# Tuning an antibody against a Flavobacterium histidine kinase

The target is a histidine kinase from Flavobacterium, or possibly one domain of it. The binder is an antibody Fv, aimed at a site made of helices and adjoining loops.

Target sequence: MTNLTIFYTDDDEDDLSFFEDAVESLPEKIQLKTYNGGDKLLVAIYNPPPTPHVVFLDLNMPGKNGFDVLTELRNSEKKDIPVIIFSTSNEPGIIEKCRLLGANLFITKPVLMKDIVKSIEHALRINWKEFVPDTKNFVYKS

Starting design: VH: QVQLQESGAEVMKPGASVKISCKATGYDILLHSMEWMKQRPGGGLEYIGEIDPFDGSTYYNEKFKGKATFTADTSSNTAYMQLSSLTSEDSAVYYCARGGFSLKYWGQGTTLTVSS VL: DIELTQSPATLSVTPGDSVSLSCRASQSIEGNLHWYQQKSHEPPRLLIKYAKTRESGIPSRFSGSGSGTDFTLSINSVETEDFGMYFCGQSSGYQMTFGGGTKLEIK

The two are predicted to dock like this:
């Protein structure tokens, strides 16, 4: 419990760097692994250690996108890993597709560092074993 | 439980067009992309491209641009690939597969013979 | 495009033999390599995903290894149902590509 592991995948190097800074500002001891493509994330998940406590997943990546990653995870022996969609999109159709594909939470990417920190703190407080996504609790805005 | 059923074998003349269907059961095609592959006799698999039925977006391998056109009909849970201006080089087995990084669910294949 | 080169093109073996099939990528694909089996008149069947992970329902005599550019599919004690074509496929980057295949045939 003292060593929480977060995986974060995003093709935007600036977003990866921002997220790293947000994690460093947290009081918890967190092992953060960042990946600049869904292919790299999946290799890491299939080759533990480490095993993520939670995955933050961007939707918009070239080639195989975040929907493809989510599909792969949910059709595998790793199907219970919590997945948070971390995306600039706020389109209701995209949000619903993520929920139906089995994402646990949808977070619209904040623009401010303080709000990214709040989003990560929110995710860390969730008891994923007891959390059941529904239309009321699926979307988080900081 | 997920199954992909392709349309039956086709024999076509050079210059014609053909439309191959891929009907999904066990899931809603809105949720997953559909991939298409070509396999010549005794040969390896070639990736043609994909369609995301959610928004209709497509990606085509450059080799098949202008040759293949993807569509989807979400109301019938069916994806389609049209091949135009057929030549003997188009004679092959064509597969649909549900999208992903590793391809678990494949159609049974559609054999196309282009006979001059 | 990332090219996958499979070798050998054909392996002729007797049931009970153990074999290794090679797939080499033209550039690093890390672990994004998948193995498929294809029997006559059938679609490909996913055997191994991400170089090493056996798909559900695949017998334990199949195993995969490798990373980067060099990958191996191993079949320990080949059974008569194992004869057919074997393809590697990669999912790194934008476009999927496949190897030319290895035919495993009875001697």
């Amino acid at each position: 419990m003292t060593n929480l592991t977060i995986f974060y995948t995003d093709d935007d190097e600036d977003d990866l760097s921002f997220f790293e800074d947000a994690v460093e500002s947290l009081p918890e001891k967190i092992q953060l692994k960042t990946y600049n493509g869904g292919d790299k994330l999946l290799v890491a998940i299939y080759n533990p250690p480490p095993t993520p406590h939670v995955v933050f997943l961007d939707l918009n990546m070239p080639g195989k996108n975040g929907f493809d990653v989510l599909t792969e995870l949910r059709n595998s022996e790793k199907k219970d890993i919590p997945v948070i969609i971390f995306s600039t999109s706020n389109e209701p159709g995209i949000i619903e597709k993520c929920r139906l594909l089995g994402a646990n939470l949808f977070i619209t990417k904040p623009v401010l560092m303080k709000d990214i920190v709040k989003s990560i703190e929110h995710a860390l407080r969730i008891n994923w074993k007891e959390f059941v996504p529904d239309t009321k609790n699926f979307v988080y805005k900081s | 439980q997920v199954q992909l059923q392709e349309s039956g074998a086709e024999v076509m003349k050079p210059g014609a067009s053909v439309k191959i269907s891929c009907k999904a059961t066990g899931y809603d095609i809105l949720l997953h992309s559909m991939e298409w592959m070509k396999q010549r006799p005794g040969g390896g698999l070639e990736y043609i491209g994909e369609i995301d039925p959610f928004d209709g977006s497509t990606y085509y391998n450059e080799k098949f641009k202008g040759k293949a056109t993807f569509t989807a009909d979400t109301s019938s849970n069916t994806a389609y690939m049209q091949l135009s201006s057929l030549t003997s080089e188009d004679s092959a087995v064509y597969y649909c597969a549900r999208g992903g990084f590793s391809l678990k669910y494949w159609g049974q294949g559609t054999t196309l013979t282009v006979s001059s | 495009d990332i090219e996958l080169t499979q070798s050998p093109a054909t392996l002729s073996v007797t049931p009970g033999d153990s074999v290794s099939l090679s797939c080499r990528a033209s550039q690093s694909i890390e672990g994004n390599l998948h193995w498929y089996q294809q029997k006559s008149h059938e679609p490909p069947r996913l055997l191994i995903k991400y170089a090493k992970t056996r798909e559900s329902g695949i017998p334990s005599r199949f195993s995969g290894s490798g990373s980067g550019t060099d990958f191996t599919l191993s079949i320990n004690s080949v059974e008569t149902e194992d004869f057919g074509m074997y393809f590697c496929g990669q999912s790194s980057g934008y476009q999927m590509t496949f190897g030319g295949g290895t035919k495993l045939e009875i001697k």

The site mixes charged residues (Asp39, Lys64, Asp68, Glu72, Lys97) with hydrophobic ones (Leu42, Val43, Tyr46, Leu100). Numbering runs sequentially along each chain, without an antibody scheme. Binder residues are marked VH or VL, and unmarked residues belong to the target. All structures and binding effects here are predicted from computer-generated interfaces, not measured.

## 1. VH R98S and F101R

Q: VH Arg98 grazes Thr71 and Asn75, while VH Phe101 packs against Gly38, Asp39, Leu42, Lys64, Asp68 and Val69. On a budget that only covers improved binders, does VH R98S with F101R qualify?

A: It doesn't. Predicted binding falls sharply, and the model cannot place the antibody reliably. Replacing a well-surrounded ring with a charged side chain is the likely problem, though either change could contribute.

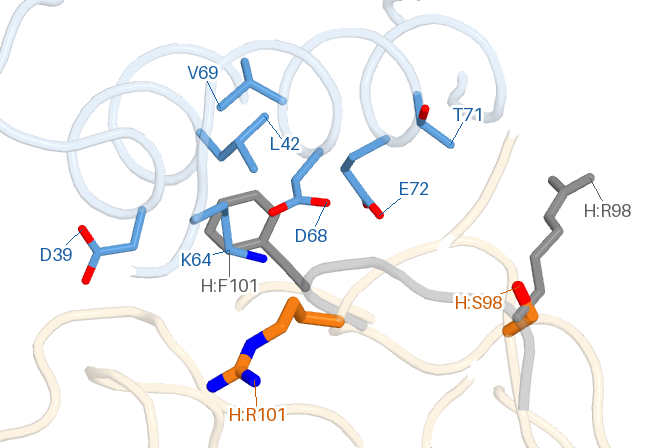
VH F101R and R98S near Leu42, Lys64, Asp68 and Thr71, with old side chains gray, new ones orange and target residues blue. The close-ups each come from a single predicted structure, whose polar contacts are dashed; only those that persist from model to model count as bonds in the text.

## 2. VL T53V and M96I

Q: VL Thr53 rests on Tyr46, and VL Met96 brushes Lys64. After VL T53V and M96I, how well does the antibody bind?

A: Probably better than before, so both changes are carried forward. Each new residue keeps its predecessor's contact. VL Gly93 gains a backbone-to-backbone hydrogen bond with Lys64, although hydrogen bonds to Thr71 and Glu72 disappear. Valine may suit the Tyr46 ring better than polar threonine, but the credit belongs to the pair.

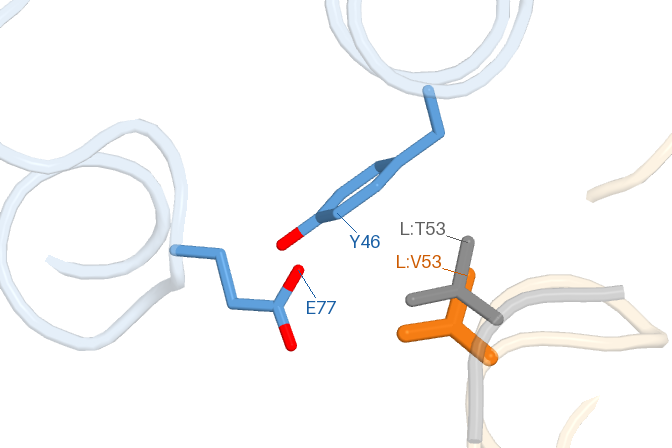
VL T53V beside Tyr46 and Glu77.

## 3. VL G31S

Q: VL Gly31 makes only glancing contact with Val43. Does VL G31S compromise recognition?

A: Yes, predicted recognition is worse than for the best design so far. The serine packs on Val43, but extra contact need not help. A hydroxyl may be a poor neighbor for valine, or the loop may need glycine's flexibility.

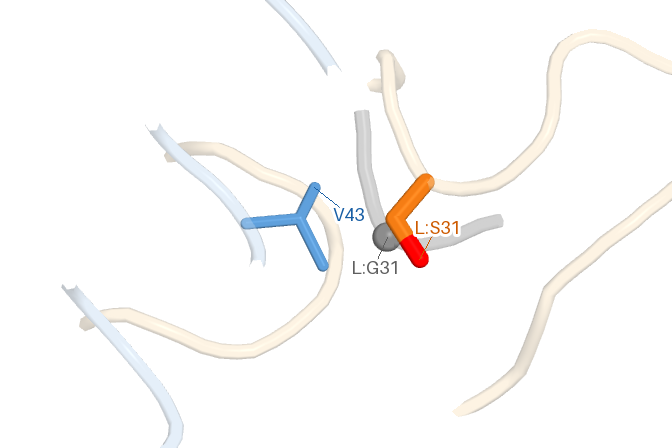
VL G31S beside Val43.

## 4. VL Y94V and I96M

Q: VL Tyr94 lies against Pro62 and Gly63, and VL Ile96 just reaches Lys64. Does VL Y94V, with the reversion I96M, reduce affinity?

A: Yes, predicted affinity decreases. The valine only skims Gly63, while the methionine still brushes Lys64. VL Gly93 loses its backbone bond, and VL Glu30 ends up near the like-charged Asp39. A flat ring probably covers this target loop better, though the reversion may also matter.

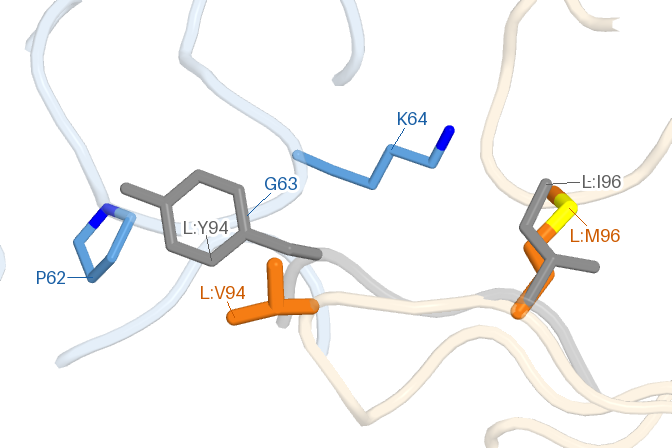
VL Y94V and I96M with Pro62, Gly63 and Lys64.

## 5. VL N32Y and Y50F

Q: VL Asn32 lightly touches Asp39 and Val43, and VL Tyr50 packs on Leu42, Tyr46 and Glu72. Is VL N32Y with Y50F likely to hurt the interaction?

A: Yes, it likely hurts. The phenylalanine keeps those contacts and the new tyrosine packs on Asp39. However, Lys64 loses both its salt bridge with VH Glu50 and its bond with VL Gly93. The added bulk may shift the antibody enough to disturb them.

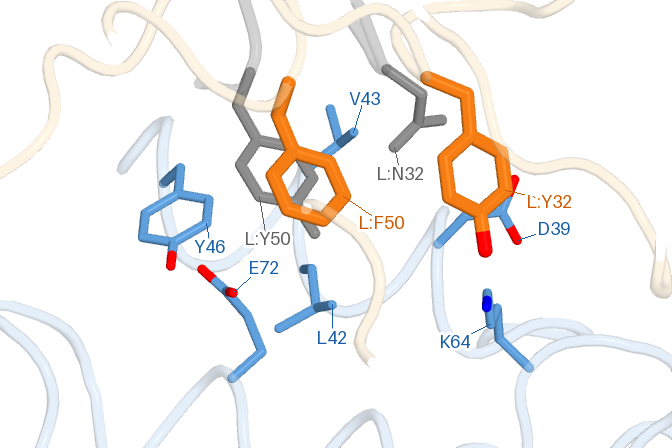
VL Y50F and N32Y among Asp39, Leu42, Val43, Tyr46 and Glu72.

## 6. VL N32A

Q: VL Asn32 sits at the edge of Asp39 and Val43. Does VL N32A earn a place in the budget?

A: It does. Predicted binding goes up, and this mutant becomes the best design so far. The alanine packs on Asp39, while VL Tyr50 gives up its Glu72 contact, hydrogen-bonds to Asp39 and packs on Val43. A small side chain here seems to give that tyrosine room.

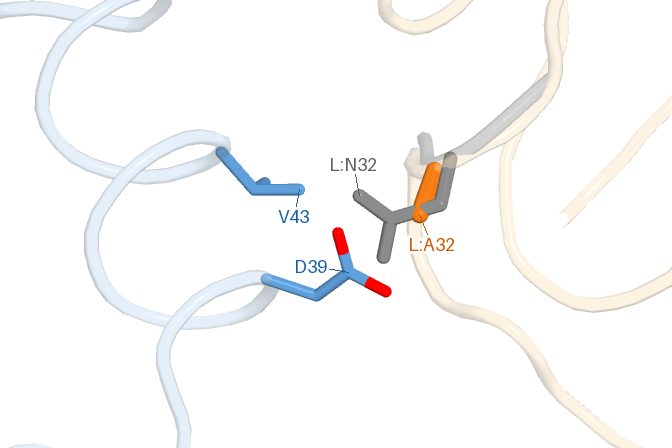
VL N32A beside Asp39 and Val43.

## 7. VH G100D

Q: VH Gly100 grazes Lys64 and Asp68. How well does the antibody bind after VH G100D?

A: Probably far less well. The aspartate packs on Thr71 and its backbone hydrogen-bonds to Lys64, but its negative charge lands close to Asp68 and Glu72. Repulsion, perhaps with crowding, likely outweighs the new contacts.

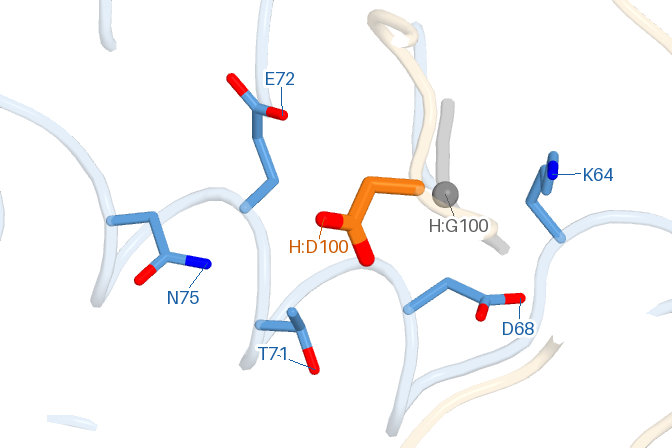
VH G100D among Lys64, Asp68, Thr71 and Glu72.

## 8. VH S102K and VL K52S

Q: VH Ser102 brushes Glu72, and VL Lys52 hydrogen-bonds to Asn47. Do VH S102K and VL K52S compromise recognition?

A: Yes, predicted recognition suffers badly. The new lysine forms a salt bridge with Glu72, but VL Lys49 loses its own. The new serine drops the Asn47 bond, and VH Phe54 leaves Ile94. The mutant seems to swap one salt bridge for another while shedding other contacts.

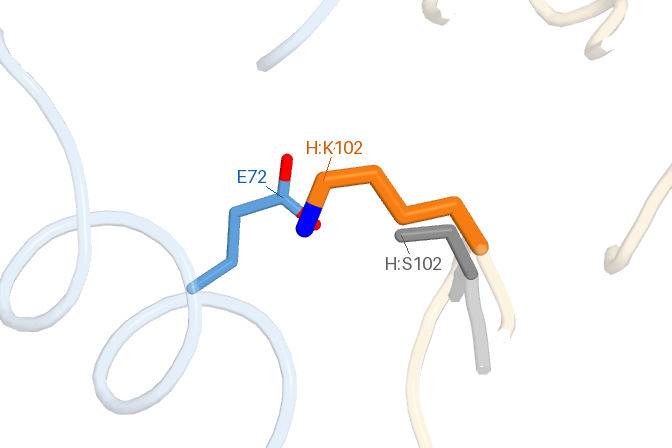
VH S102K beside Glu72.

## 9. VH P53A

Q: VH Pro53 has no persistent contact with the target. Does VH P53A reduce affinity?

A: No, predicted affinity holds about steady, and the best design so far keeps its proline. The alanine makes no lasting contact either, which suggests the loop tolerates both.

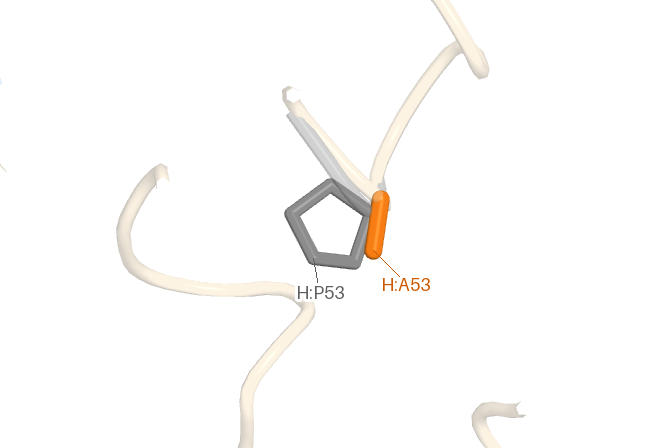
VH P53A, with no target residue close enough to draw.

## 10. VL Y50V

Q: VL Tyr50 hydrogen-bonds to Asp39 and packs on Leu42, Val43 and Tyr46. Would VL Y50V hurt the interaction?

A: Yes, it likely hurts a great deal. Valine keeps only Val43 and Tyr46. VH Phe101 also loses some packing, and the salt bridge from VH Glu50 to Lys64 breaks. Tyrosine appears to supply both the ring and the hydroxyl this helix can use.

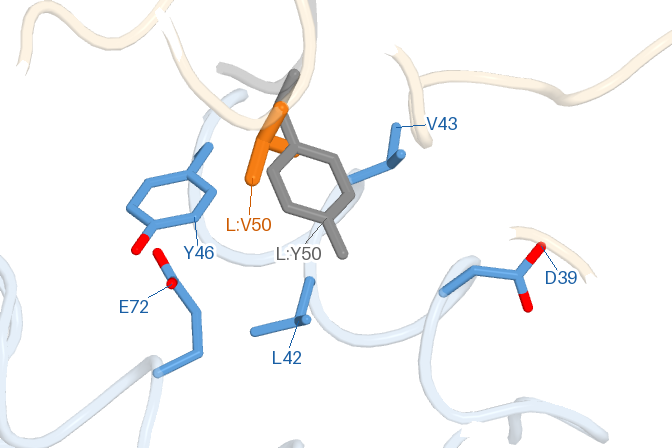
VL Y50V with Asp39, Leu42, Val43 and Tyr46.

## 11. VH S102G and VL Y94G

Q: VH Ser102 just reaches Glu72, and VL Tyr94 covers Pro62 and Gly63. Is VH S102G with VL Y94G worth the budget?

A: It isn't, as predicted binding drops steeply. VH Gly102 has no lasting contact, VL Gly94 only skims Gly63, and VH Glu50 loses its salt bridge to Lys64. Removing the ring is a plausible cause, and the glycines may also loosen their loops.

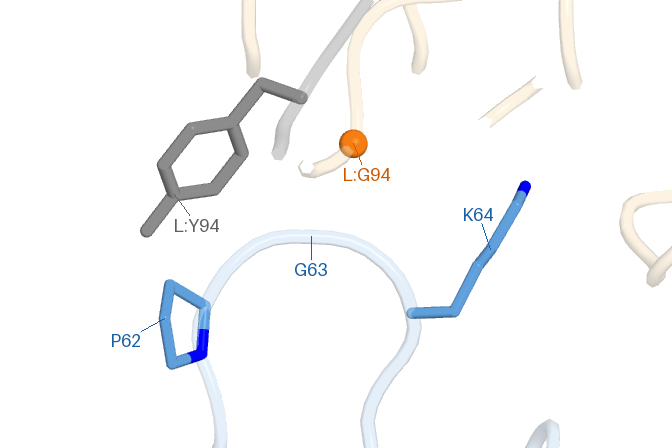
VL Y94G with Pro62, Gly63 and Lys64.

## 12. VH L31V

Q: VH Leu31 packs against Leu100. After VH L31V, how well does the antibody bind?

A: Probably much less well. The valine packs on Leu101 instead, and contacts from VL Lys49 to Glu72 and VL Ser91 to Lys64 fall away. Leucine's longer reach may matter, though the contacts don't fully explain so large a drop.

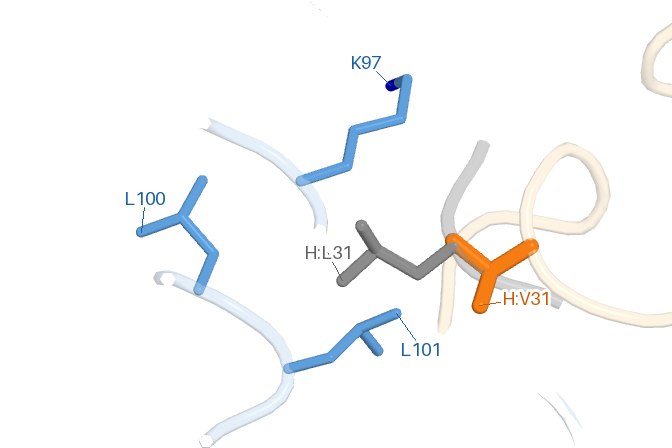
VH L31V near Lys97, Leu100 and Leu101.

## 13. VH L31E and G100Y

Q: VH Leu31 rests on Leu100, and VH Gly100 lies loosely by Lys64 and Asp68. Does VH L31E with G100Y compromise recognition?

A: Yes, predicted recognition is far worse, and no dependable binding arrangement emerges. Charge against a hydrophobic patch and a large ring in glycine's space are both plausible causes.

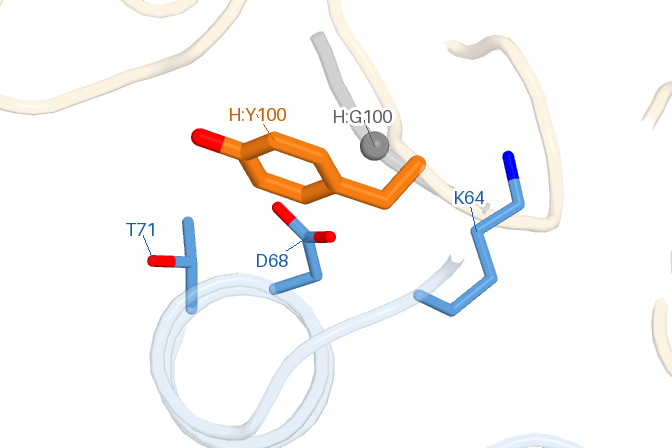
VH G100Y near Lys64, Asp68 and Thr71.

## 14. VL S91Y and Y94S

Q: VL Ser91 packs on Lys64, and VL Tyr94 on Pro62 and Gly63. Does VL S91Y with Y94S reduce affinity?

A: Yes, predicted affinity decreases, even though hydrogen bonds to Thr71 and Glu72 return. VL Tyr91 only grazes Asp39, and VL Ser94 only grazes Gly63. A ring at the new position apparently cannot replace the one removed.

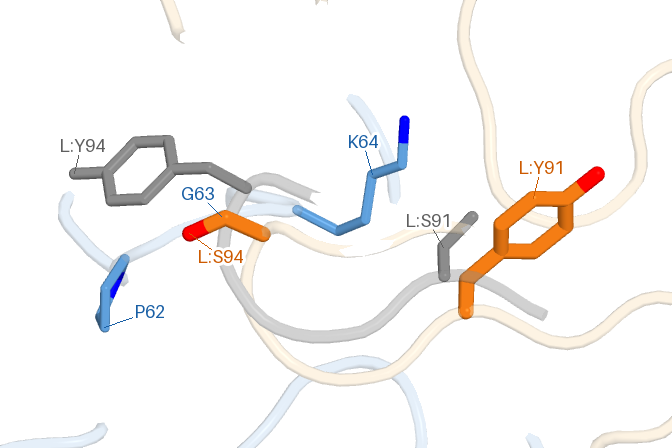
VL S91Y and Y94S with Pro62, Gly63 and Lys64.

## 15. VL G31S and G93P

Q: VL Gly31 brushes Val43, and VL Gly93 bonds backbone to backbone with Lys64. Is VL G31S with G93P likely to hurt the interaction?

A: Yes, it likely does. The serine again packs on Val43, while the proline, which lacks a backbone NH, loses the Lys64 bond. Since VL G31S is unfavorable alone, the proline's share is unclear.

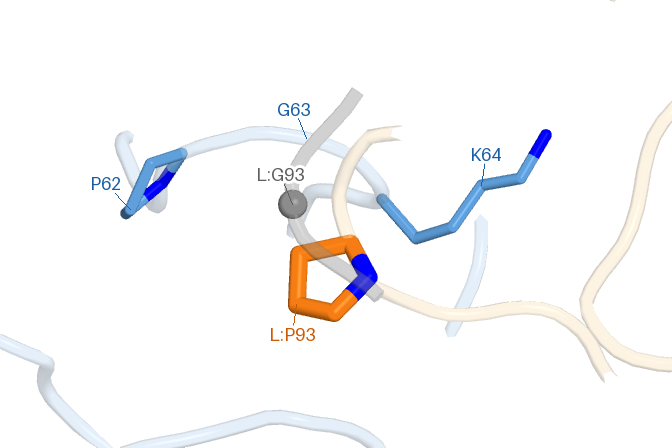
VL G93P with Pro62, Gly63 and Lys64.

## 16. VH D55Y and VL S91A

Q: VH Asp55 has no lasting target contact, and VL Ser91 packs on Lys64. Does VH D55Y with VL S91A qualify for the budget?

A: It qualifies. Predicted binding goes up, and both changes are kept. The tyrosine packs on Phe67, and the alanine lightly touches Asp39 and Lys64. New hydrogen bonds link the VH Leu30 backbone to Lys97, and VL Lys49 to the Asn75 backbone. The added aromatic contact is a plausible reason, but neither change is tested alone.

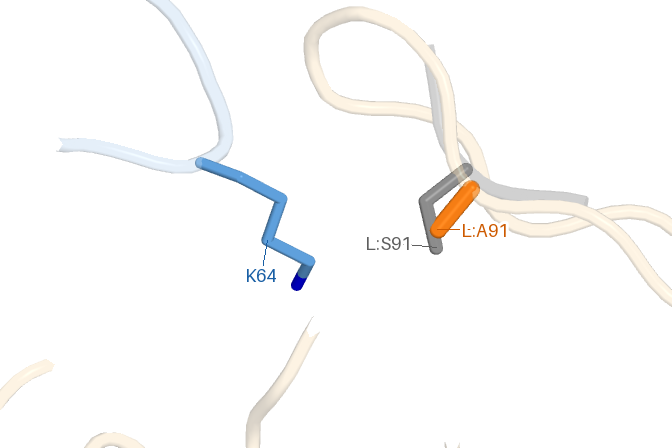
VL S91A beside Lys64.

## What this target wants

Mutant 16 is the best overall. It carries VH D55Y and VL N32A, T53V, S91A and M96I, has a confidently modelled interface, and is predicted to bind far better than the starting design.

Final design: VH: QVQLQESGAEVMKPGASVKISCKATGYDILLHSMEWMKQRPGGGLEYIGEIDPFYGSTYYNEKFKGKATFTADTSSNTAYMQLSSLTSEDSAVYYCARGGFSLKYWGQGTTLTVSS VL: DIELTQSPATLSVTPGDSVSLSCRASQSIEGALHWYQQKSHEPPRLLIKYAKVRESGIPSRFSGSGSGTDFTLSINSVETEDFGMYFCGQASGYQITFGGGTKLEIK

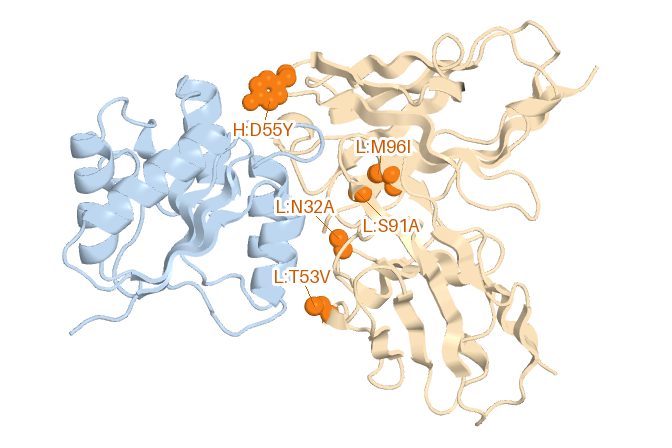
The final complex, with the target pale blue, the binder pale orange and side chains that differ from the start as orange spheres.

The predictions favor aromatic rings at VH Phe101, between Leu42 and Asp68; at VL Tyr50, spanning Asp39 to Tyr46; and at VL Tyr94, over Pro62 and Gly63. VH Phe54 and Tyr55 extend that cover to Ile94 and Phe67, while VH Leu31 meets Leu100 and VL Val53 meets Tyr46.

The favored design also pairs the target's charges. Lys64 is held by VH Glu35, VH Glu50 and the VL Gly93 backbone, and Glu72 by VL Lys49.

Small residues fare best at VH Gly100, VL Gly31 and VL Ala32. The predictions argue against placing an acid near Asp68 and Glu72, shortening VH Leu31, stripping the central rings, or adding a salt bridge at the expense of an existing one.